Nanobody mutants against a DUF3846 domain-containing protein

The nanobody covered a mixed surface on its target, a DUF3846 domain-containing protein from the Bacillus cereus group: hydrophobic side chains from a helix and nearby strands, bordered by an acidic loop. All structures and binding effects described here were predicted by computation, and none was measured.

Target sequence: MKVVVFEPQKQPYVAQIEESLNGYKQTVGEELSFHPIQMDDGTVFQLIANDQAVLHNLPKNRRLYRGDTEYDMVRGTFIIVQLNEIGDESISMDEQYIEFIISNDFEWATEDDIDPIISSFNF

Starting nanobody, the first template: QVQLQESGGGLEQAGDSLRLSCAASGLTFNILAAGWFRQAPGKEREFVAYILIINGITYYTNSVKGRFTISRDNAKNTVYLQMNSLKPEDTAVYYCARALPALGLREEEGYDYWGQGTQVTVSS

Backbone model:
């Protein structure tokens, strides 16, 4: 299935991965965390990151915002996976969302940025 | 460390109702779905129902539609299975489960965390 991959200090890119935990682990790492993200049009994605990224001090990657008032920071490589309309199945990312996610959604983080005190995604 | 604990199982007569509960502890992750499975004696474990945590959408296997209702209480981190119009064929050990990814919510392989099970016995 088509996903968007975010590596630290690199431009995001499209990849084909196996639709499985093994496919996620080969890209992200052995321990996974899952974070739903809902777009304004109601489309749901999962951000899949390394659950041990802070513990292992992985490279800072991107800052995430919850509106204008909150943000989180993702360390290490992560992927964005699209869910179907219901939200119960992973599907290949539609081209319109690939362009949107690559161009707009995540601010680059540097090692000078401070880790947020609160790490959460809105449901 | 995630732990799921089922409760509410027991012996019932056909036509009766029973409510199962599944409390989760140690969950610090964003959960996509909660499910119920059951295993009758000598059979493979089968899917019963799931609920999507984010929006409350439910899905049921055909044999329980209209009789069973899955629901959630997010504040208590608890999922319920209301079992009405019980039949002897509903006799099984019932397991609750949690899924993090959307990788087949109607199959055991789609679920990452499992409870120990609670026995439901329905006599004719």
């Amino acid at each position: 299935m088509k996903v968007v991959v975010f590596e630290p200090q690199k431009q995001p890119y499209v990849a084909q991965i196996e639709e499985s935990l093994n496919g996620y682990k080969q890209t992200v790492g052995e321990e996974l965390s899952f974070h739903p993200i809902q777009m304004d049009d109601g489309t749901v994605f999962q951000l899949i990151a390394n659950d041990q990224a802070v513990l292992h001090n992985l490279p800072k990657n991107r800052r995430l915002y919850r509106g204008d008032t909150e943000y989180d920071m993702v360390r290490g490589t992560f992927i964005i996976v699209q869910l179907n309309e219901i939200g119960d199945e992973s599907i290949s990312m539609d081209e319109q969302y690939i362009e949107f996610i690559i161009s707009n959604d995540f601010e680059w983080a540097t090692e000078d940025d401070i880790d947020p005190i609160i790490s959460s995604f809105n449901f | 460390q995630v732990q799921l604990q089922e409760s509410g199982g027991g012996l019932e007569q056909a036509g009766d109702s029973l409510r199962l509960s599944c409390a989760a502890s140690g969950l610090t992750f964003n959960i996509l779905a909660a499910g119920w499975f059951r295993q009758a004696p000598g059979k493979e474990r089968e899917f019963v129902a799931y609920i999507l945590i984010i929006n409350g959408i439910t899905y049921y296997t055909n044999s329980v539609k209209g009789r069973f209702t899955i629901s959630r209480d997010n504040a208590k981190n608890t999922v319920y299975l209301q079992m009405n119009s019980l039949k002897p064929e509903d006799t099984a050990v019932y397991y609750c489960a949690r899924a993090l990814p959307a990788l087949g919510l109607r199959e055991e392989e789609g679920y990452d965390y499992w409870g120990q099970g609670t026995q439901v016995t329905v006599s004719s």

Every mutation was made in the binder, and the contact partners named belong to the target. Each mutant was compared with the template, the best design up to that point.

F29L+L100N changed Phe29 in CDR1, which had no steady target contact, and Leu100 in CDR3, which lay against Phe34 and hydrogen-bonded through its backbone to Gln46. Scored against the target, the mutant showed a large predicted loss in affinity. No reliable pose emerged, and the template stayed. A polar amide may be a poor partner for the Phe34 ring, though neither mutation was tested alone.

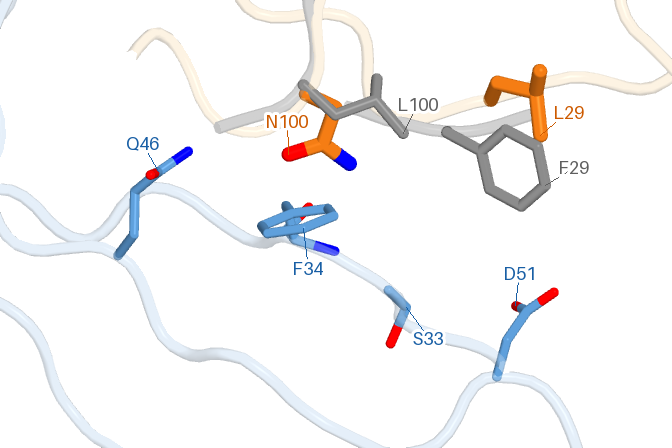
F29L+L100N overlaid on the template pose, with old side chains gray, new ones orange, and target Ser33, Phe34, Gln46 and Asp51 blue. Here and below, any dashes link polar atoms that lie close in one sampled model; the text counts only contacts that most of the models share.

F29S+A102G altered Phe29 again, along with Ala102 in CDR3, which touched Glu89 and made backbone hydrogen bonds to Ser90. The template was predicted to remain by far the better binder. The mutant could not be placed confidently. Phe29 may support CDR1 from within, a job serine would do poorly.

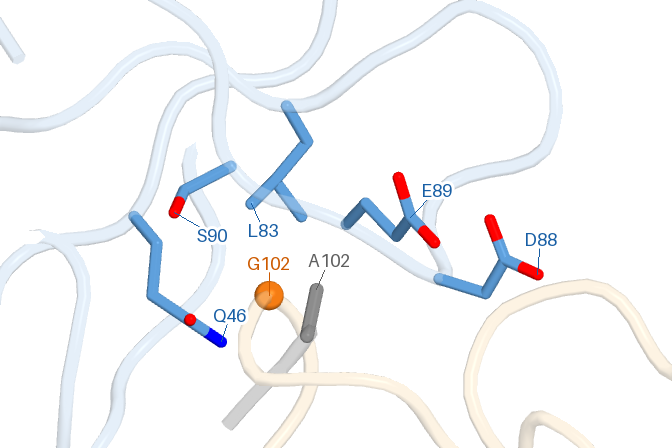
A102G among target Gln46, Leu83, Glu89 and Ser90.

N30S+P101Y+A102G combined that glycine with changes at CDR1 Asn30, which hydrogen-bonded to His35 and touched Pro36 and Phe123, and CDR3 Pro101, which rested on Leu21 and Phe34. The computed verdict was sharply reduced binding. There was no dependable pose, but losing proline beside a new glycine might have loosened CDR3.

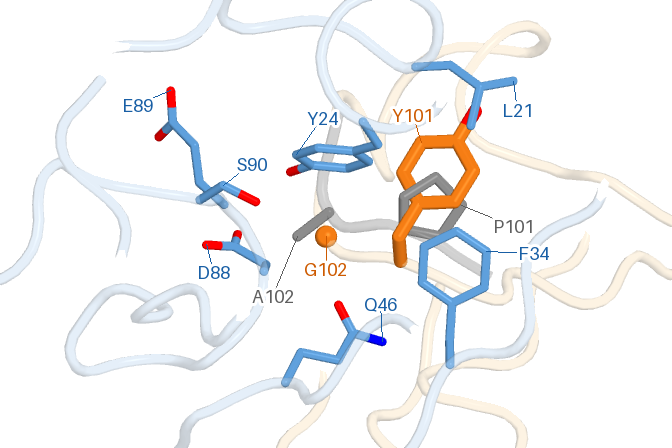
P101Y+A102G near target Leu21, Tyr24, Phe34 and Ser90.

Y50F+P101Y+A102G joined the same CDR3 pair to a mutation of CDR2 Tyr50, which touched and hydrogen-bonded to Asp88. These changes greatly decreased predicted affinity. The binding mode was again uncertain, and the shared pair seemed a plausible cause.

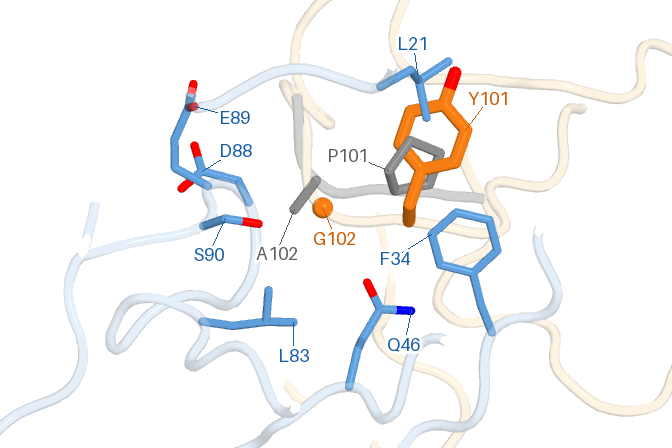
P101Y+A102G with target Phe34, Gln46, Leu83 and Asp88.

L32I+L52E+I54V targeted CDR1 Leu32, which grazed Gln46, Leu83 and Gly87, and two CDR2 residues: Leu52, lying across Ile86, Gly87 and Asp88, and Ile54, just reaching Pro36. The modelled outcome for target engagement was a heavy loss. No convincing complex formed. Glutamate near the target's Asp88 would bring like charges together, a likely penalty.

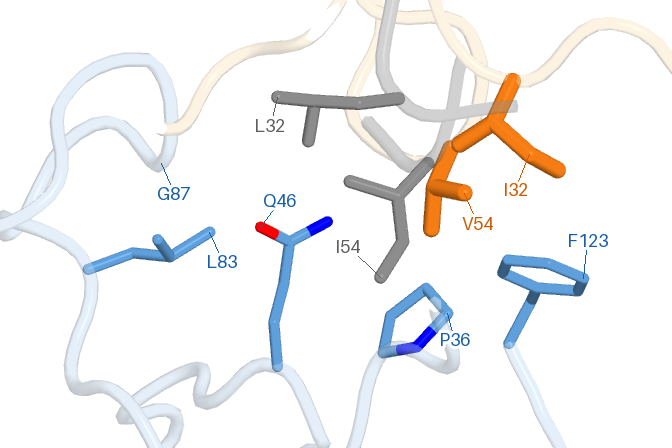
L32I+I54V overlaid on the template pose near target Pro36, Gln46 and Leu83.

L32T+L100W+A102L made the lightly engaged Leu32 polar and enlarged Leu100 and Ala102, which sat against Phe34 and Glu89 respectively. Recognition of the target was predicted to deteriorate badly. The pose was unresolved, perhaps because two bulkier side chains kept the CDR3 backbone from its hydrogen-bond partners.

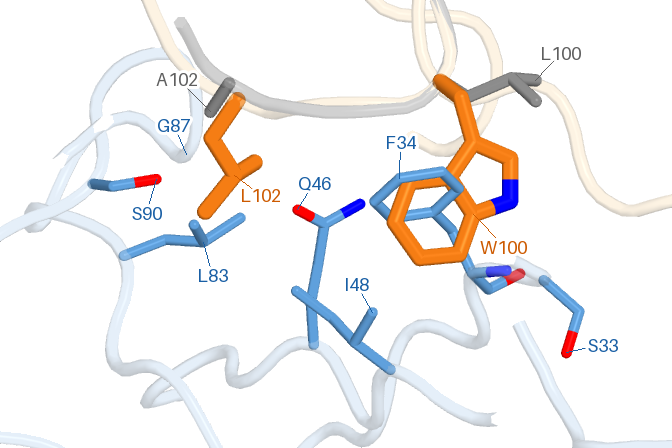
L100W+A102L overlaid on the template pose near target Phe34, Gln46, Leu83 and Ser90.

F29Y+N55D+P101I changed the noncontacting Phe29, CDR2 Asn55, which hydrogen-bonded to the Ile86 backbone, and Pro101 over Leu21 and Phe34. Against the target, this gave a large computed loss in affinity. No trustworthy pose was found. Aspartate lacks asparagine's donor group and may also have been repelled by the acidic loop.

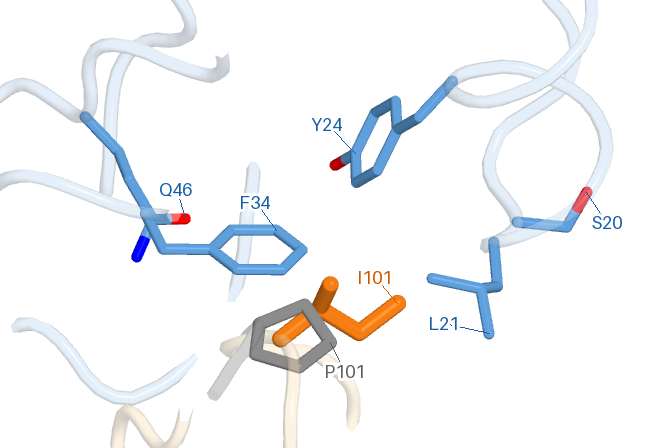
P101I beside target Leu21, Tyr24 and Phe34.

I54D+L105F replaced Ile54, at the edge of Pro36, and CDR3 Leu105, which leaned on Asp88. The template was expected to outperform this mutant by a wide margin. Without a credible pose, the cost of a charge near Pro36 could not be separated from that of a ring near Asp88.

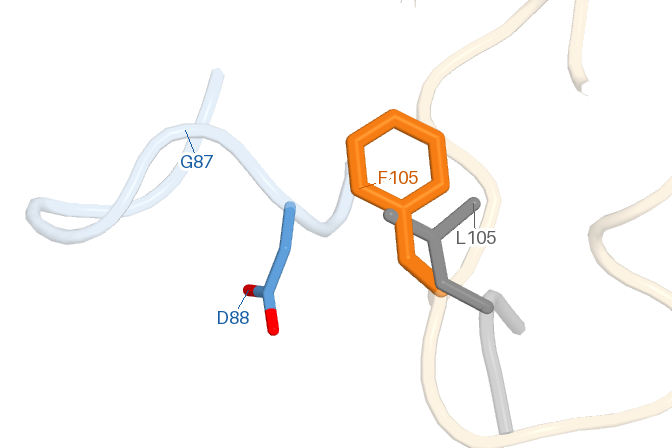
L105F beside target Gly87 and Asp88.

N30R+D112S changed Asn30, the partner of target His35, and CDR3 Asp112, which brushed Leu21. The verdict was much weaker predicted binding. Placement was uncertain, so contacts offered no explanation, although arginine may have been too long for the site.

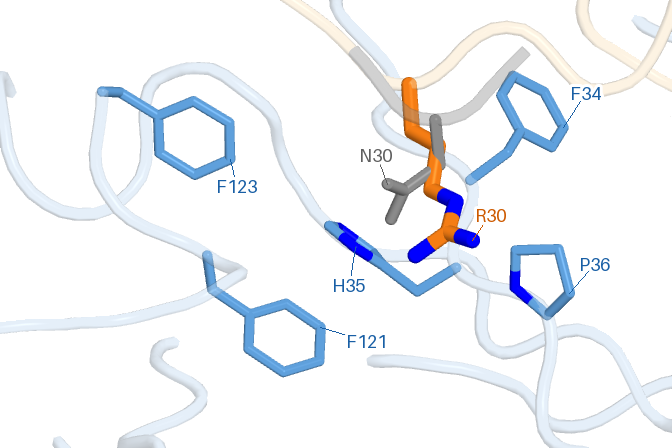
N30R among target Phe34, His35, Pro36 and Phe123.

L100A+L103I shortened Leu100 over Phe34 and reshaped CDR3 Leu103, which nestled against Glu19, Ser20, Leu21 and Tyr24. The pair decreased predicted affinity, though less severely than the earlier mutants. No firm pose resulted. Both leucines probably helped cover the hydrophobic patch, and the starting design remained the template.

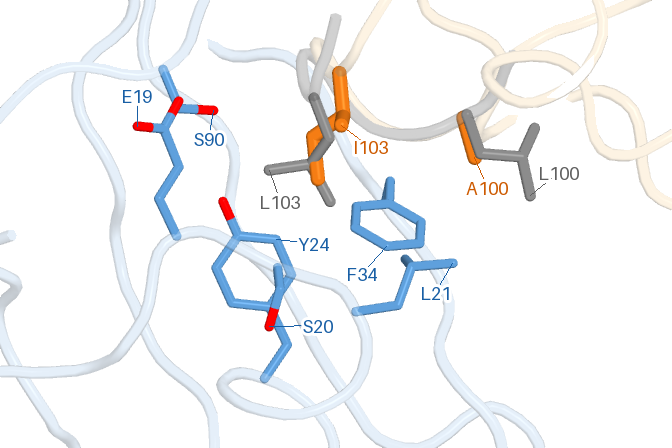
L100A+L103I near target Glu19, Leu21, Tyr24 and Phe34.

P101Y+E109S replaced Pro101, on Leu21 and Phe34, and CDR3 Glu109, which had no lasting contact. The predicted outcome for engagement was an improvement, and this became the template. Tyr101 kept both partners, while Ser109 stayed out of contact. Binder Ala102 gained Asp88, and Asn30 stopped packing against His35. The aromatic ring may have suited the patch, or removing a negative charge may have eased approach to an acidic target.

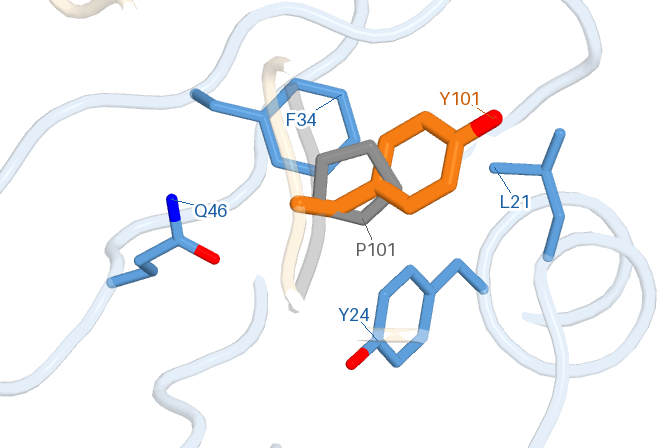
P101Y with target Leu21, Tyr24, Phe34 and Gln46.

Y50F+Y101A removed the Tyr50 hydroxyl, which bonded to Asp88, and the Tyr101 ring, which covered Leu21 and Phe34. Recognition was predicted to improve, and both mutations were carried forward. Phe50 still lay against Asp88, and Ala101 touched only Phe34. Binder Leu32 now pressed on Gln46 and Leu83, and Ile54 on Pro36, while Asn30 left Pro36 and Leu52 left Ile86 and Asp88. The binder seemed to have settled toward the strands, and a large side chain at 101 was evidently dispensable.

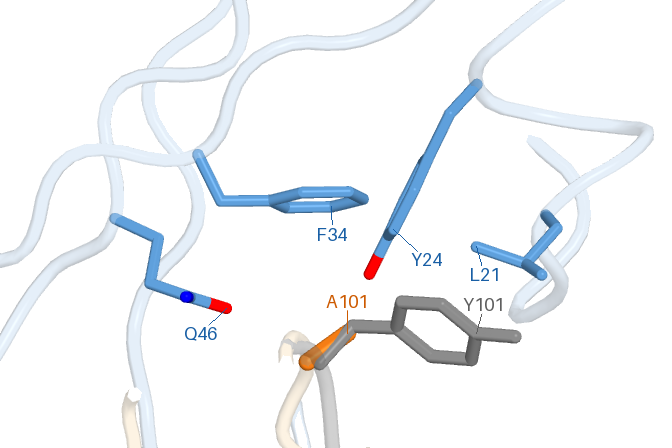
Y101A with target Leu21, Tyr24, Phe34 and Gln46.

L32I+L52I swapped isomers at Leu32, on Gln46 and Leu83, and Leu52, on Gly87. Scoring predicted a large loss in affinity, so the template was kept. Both isoleucines retained those partners, and binder Phe50 and Ala102 gained Ile86 and Asp88 respectively. However, binder Tyr59 lost Ile86, Leu103 lost Glu19, and Gly104 lost its backbone hydrogen bond to Asp88. Branching nearer the backbone may have shifted the neighbouring loops.

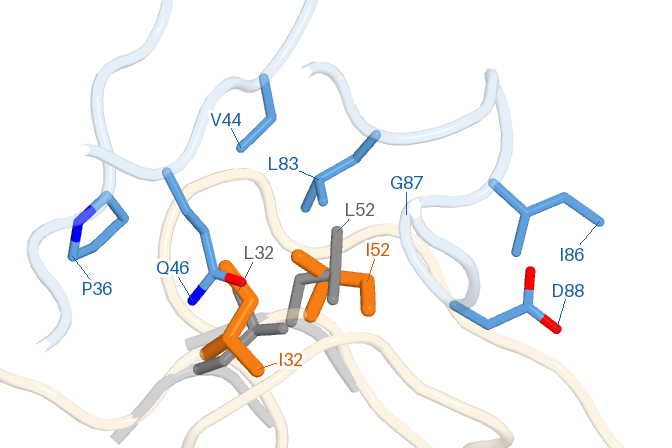
L32I+L52I near target Gln46, Leu83, Ile86 and Gly87.

F50Y+Y59F+L105K changed Phe50 on Asp88, CDR2 Tyr59 on Ile86, and Leu105, which touched Asp88 and shared a backbone hydrogen bond with it. The template remained much the better predicted binder. Tyr50 regained its hydrogen bond and Phe59 kept Ile86, but Lys105 only skimmed Asp88 and Glu89 despite its complementary charge. Binder Leu52 and Asn55 recovered their loop contacts as Leu32 and Ile54 lost their strand contacts, suggesting that the earlier settling had reversed.

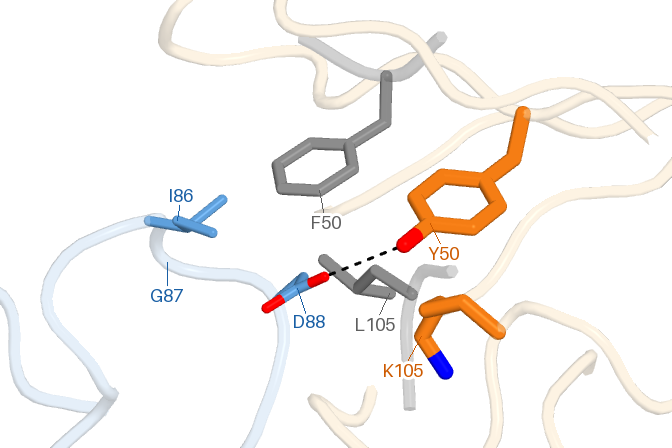
F50Y+L105K beside target Ile86, Gly87 and Asp88.

N30S+I57N+A102G altered Asn30, which touched Phe34 and bonded to His35, CDR2 Ile57, which grazed Ile86, and Ala102, which met Leu83 and Glu89 and bonded to Ser90. The computed verdict was improved binding, making this the template. Ser30 made only glancing contacts, and Asn57 no steady ones. Gly102 kept the Ser90 bonds and added a backbone hydrogen bond to Gln46, possibly by approaching more closely. Since A102G had also appeared in losing mutants, its value probably depended on context, such as alanine at 101.

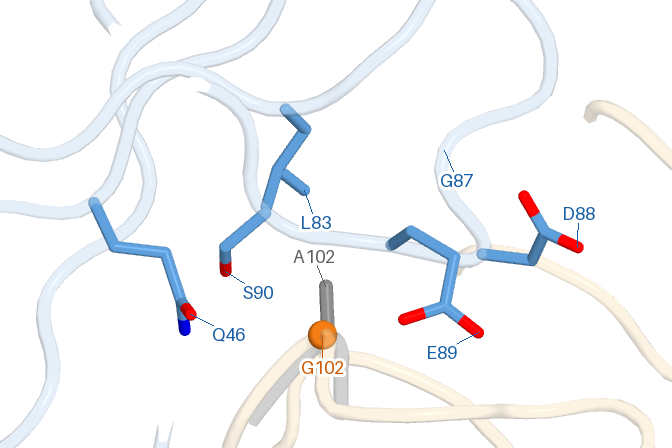
A102G among target Gln46, Leu83, Glu89 and Ser90.

F50V+I54M+L100G changed Phe50, on Ile86 and Asp88, Ile54, now seated among Pro36, Ile37, Gln38 and Val44, and Leu100, on Phe34. These mutations greatly decreased predicted affinity and were dropped. No reliable pose remained, plausibly because hydrophobic packing was disturbed at three sites together.

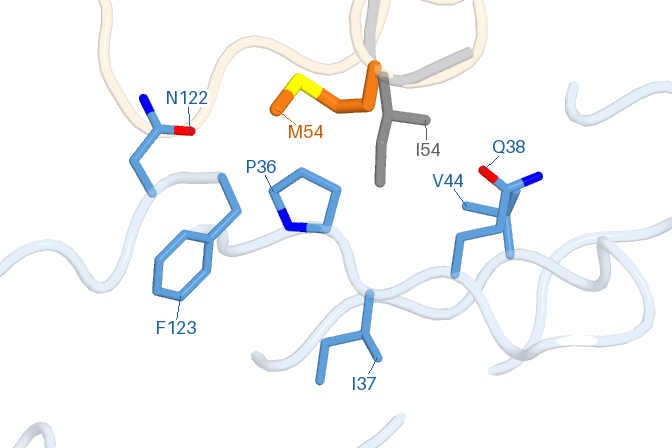
I54M overlaid on the template pose near target Pro36, Ile37, Gln38 and Val44.

The best design carried N30S+Y50F+I57N+P101A+A102G+E109S. Its interface was modelled with confidence, and it was predicted to bind far better than the starting nanobody.

Final sequence: QVQLQESGGGLEQAGDSLRLSCAASGLTFSILAAGWFRQAPGKEREFVAFILIINGNTYYTNSVKGRFTISRDNAKNTVYLQMNSLKPEDTAVYYCARALAGLGLREESGYDYWGQGTQVTVSS

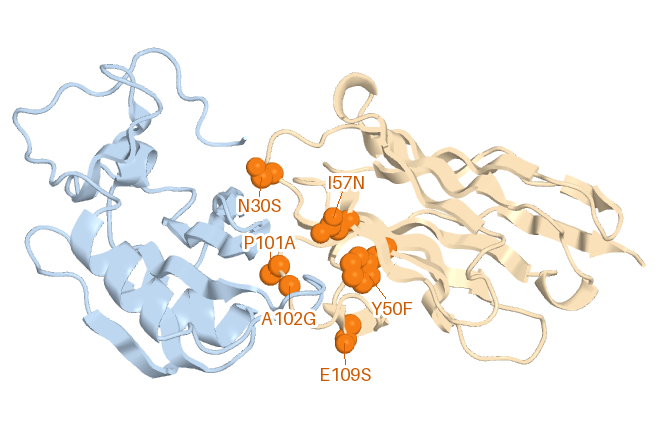
The final complex, with the target pale blue, the binder pale orange, and side chains that differ from the start as orange spheres.

The predictions favored a CDR3 with Leu100 on target Phe34, Leu103 against Leu21 and Tyr24, and small residues at 101 and 102. Much of the polar recognition came from its backbone, with binder positions 100, 102, 104 and 105 bonding to target Gln46 and the Asp88 to Ser90 stretch. Binder Leu105 also covered Asp88, and Arg106 formed a salt bridge with it. Elsewhere they favored hydrophobic or aromatic side chains: Leu32 and Ile54 on the target's strands, and Phe50, Leu52 and Tyr59 along its Ile86 to Asp88 stretch. The original side-chain hydrogen bonds from binder positions 30 and 50 were dispensable.

The predictions disfavored mutants that replaced binder Phe29 or the leucines at 32, 52, 100, 103 and 105, even where isoleucine was the substitute, or that put acidic residues at 52, 54 or 55. Because mutations always came in groups, these preferences for single positions remained inferences.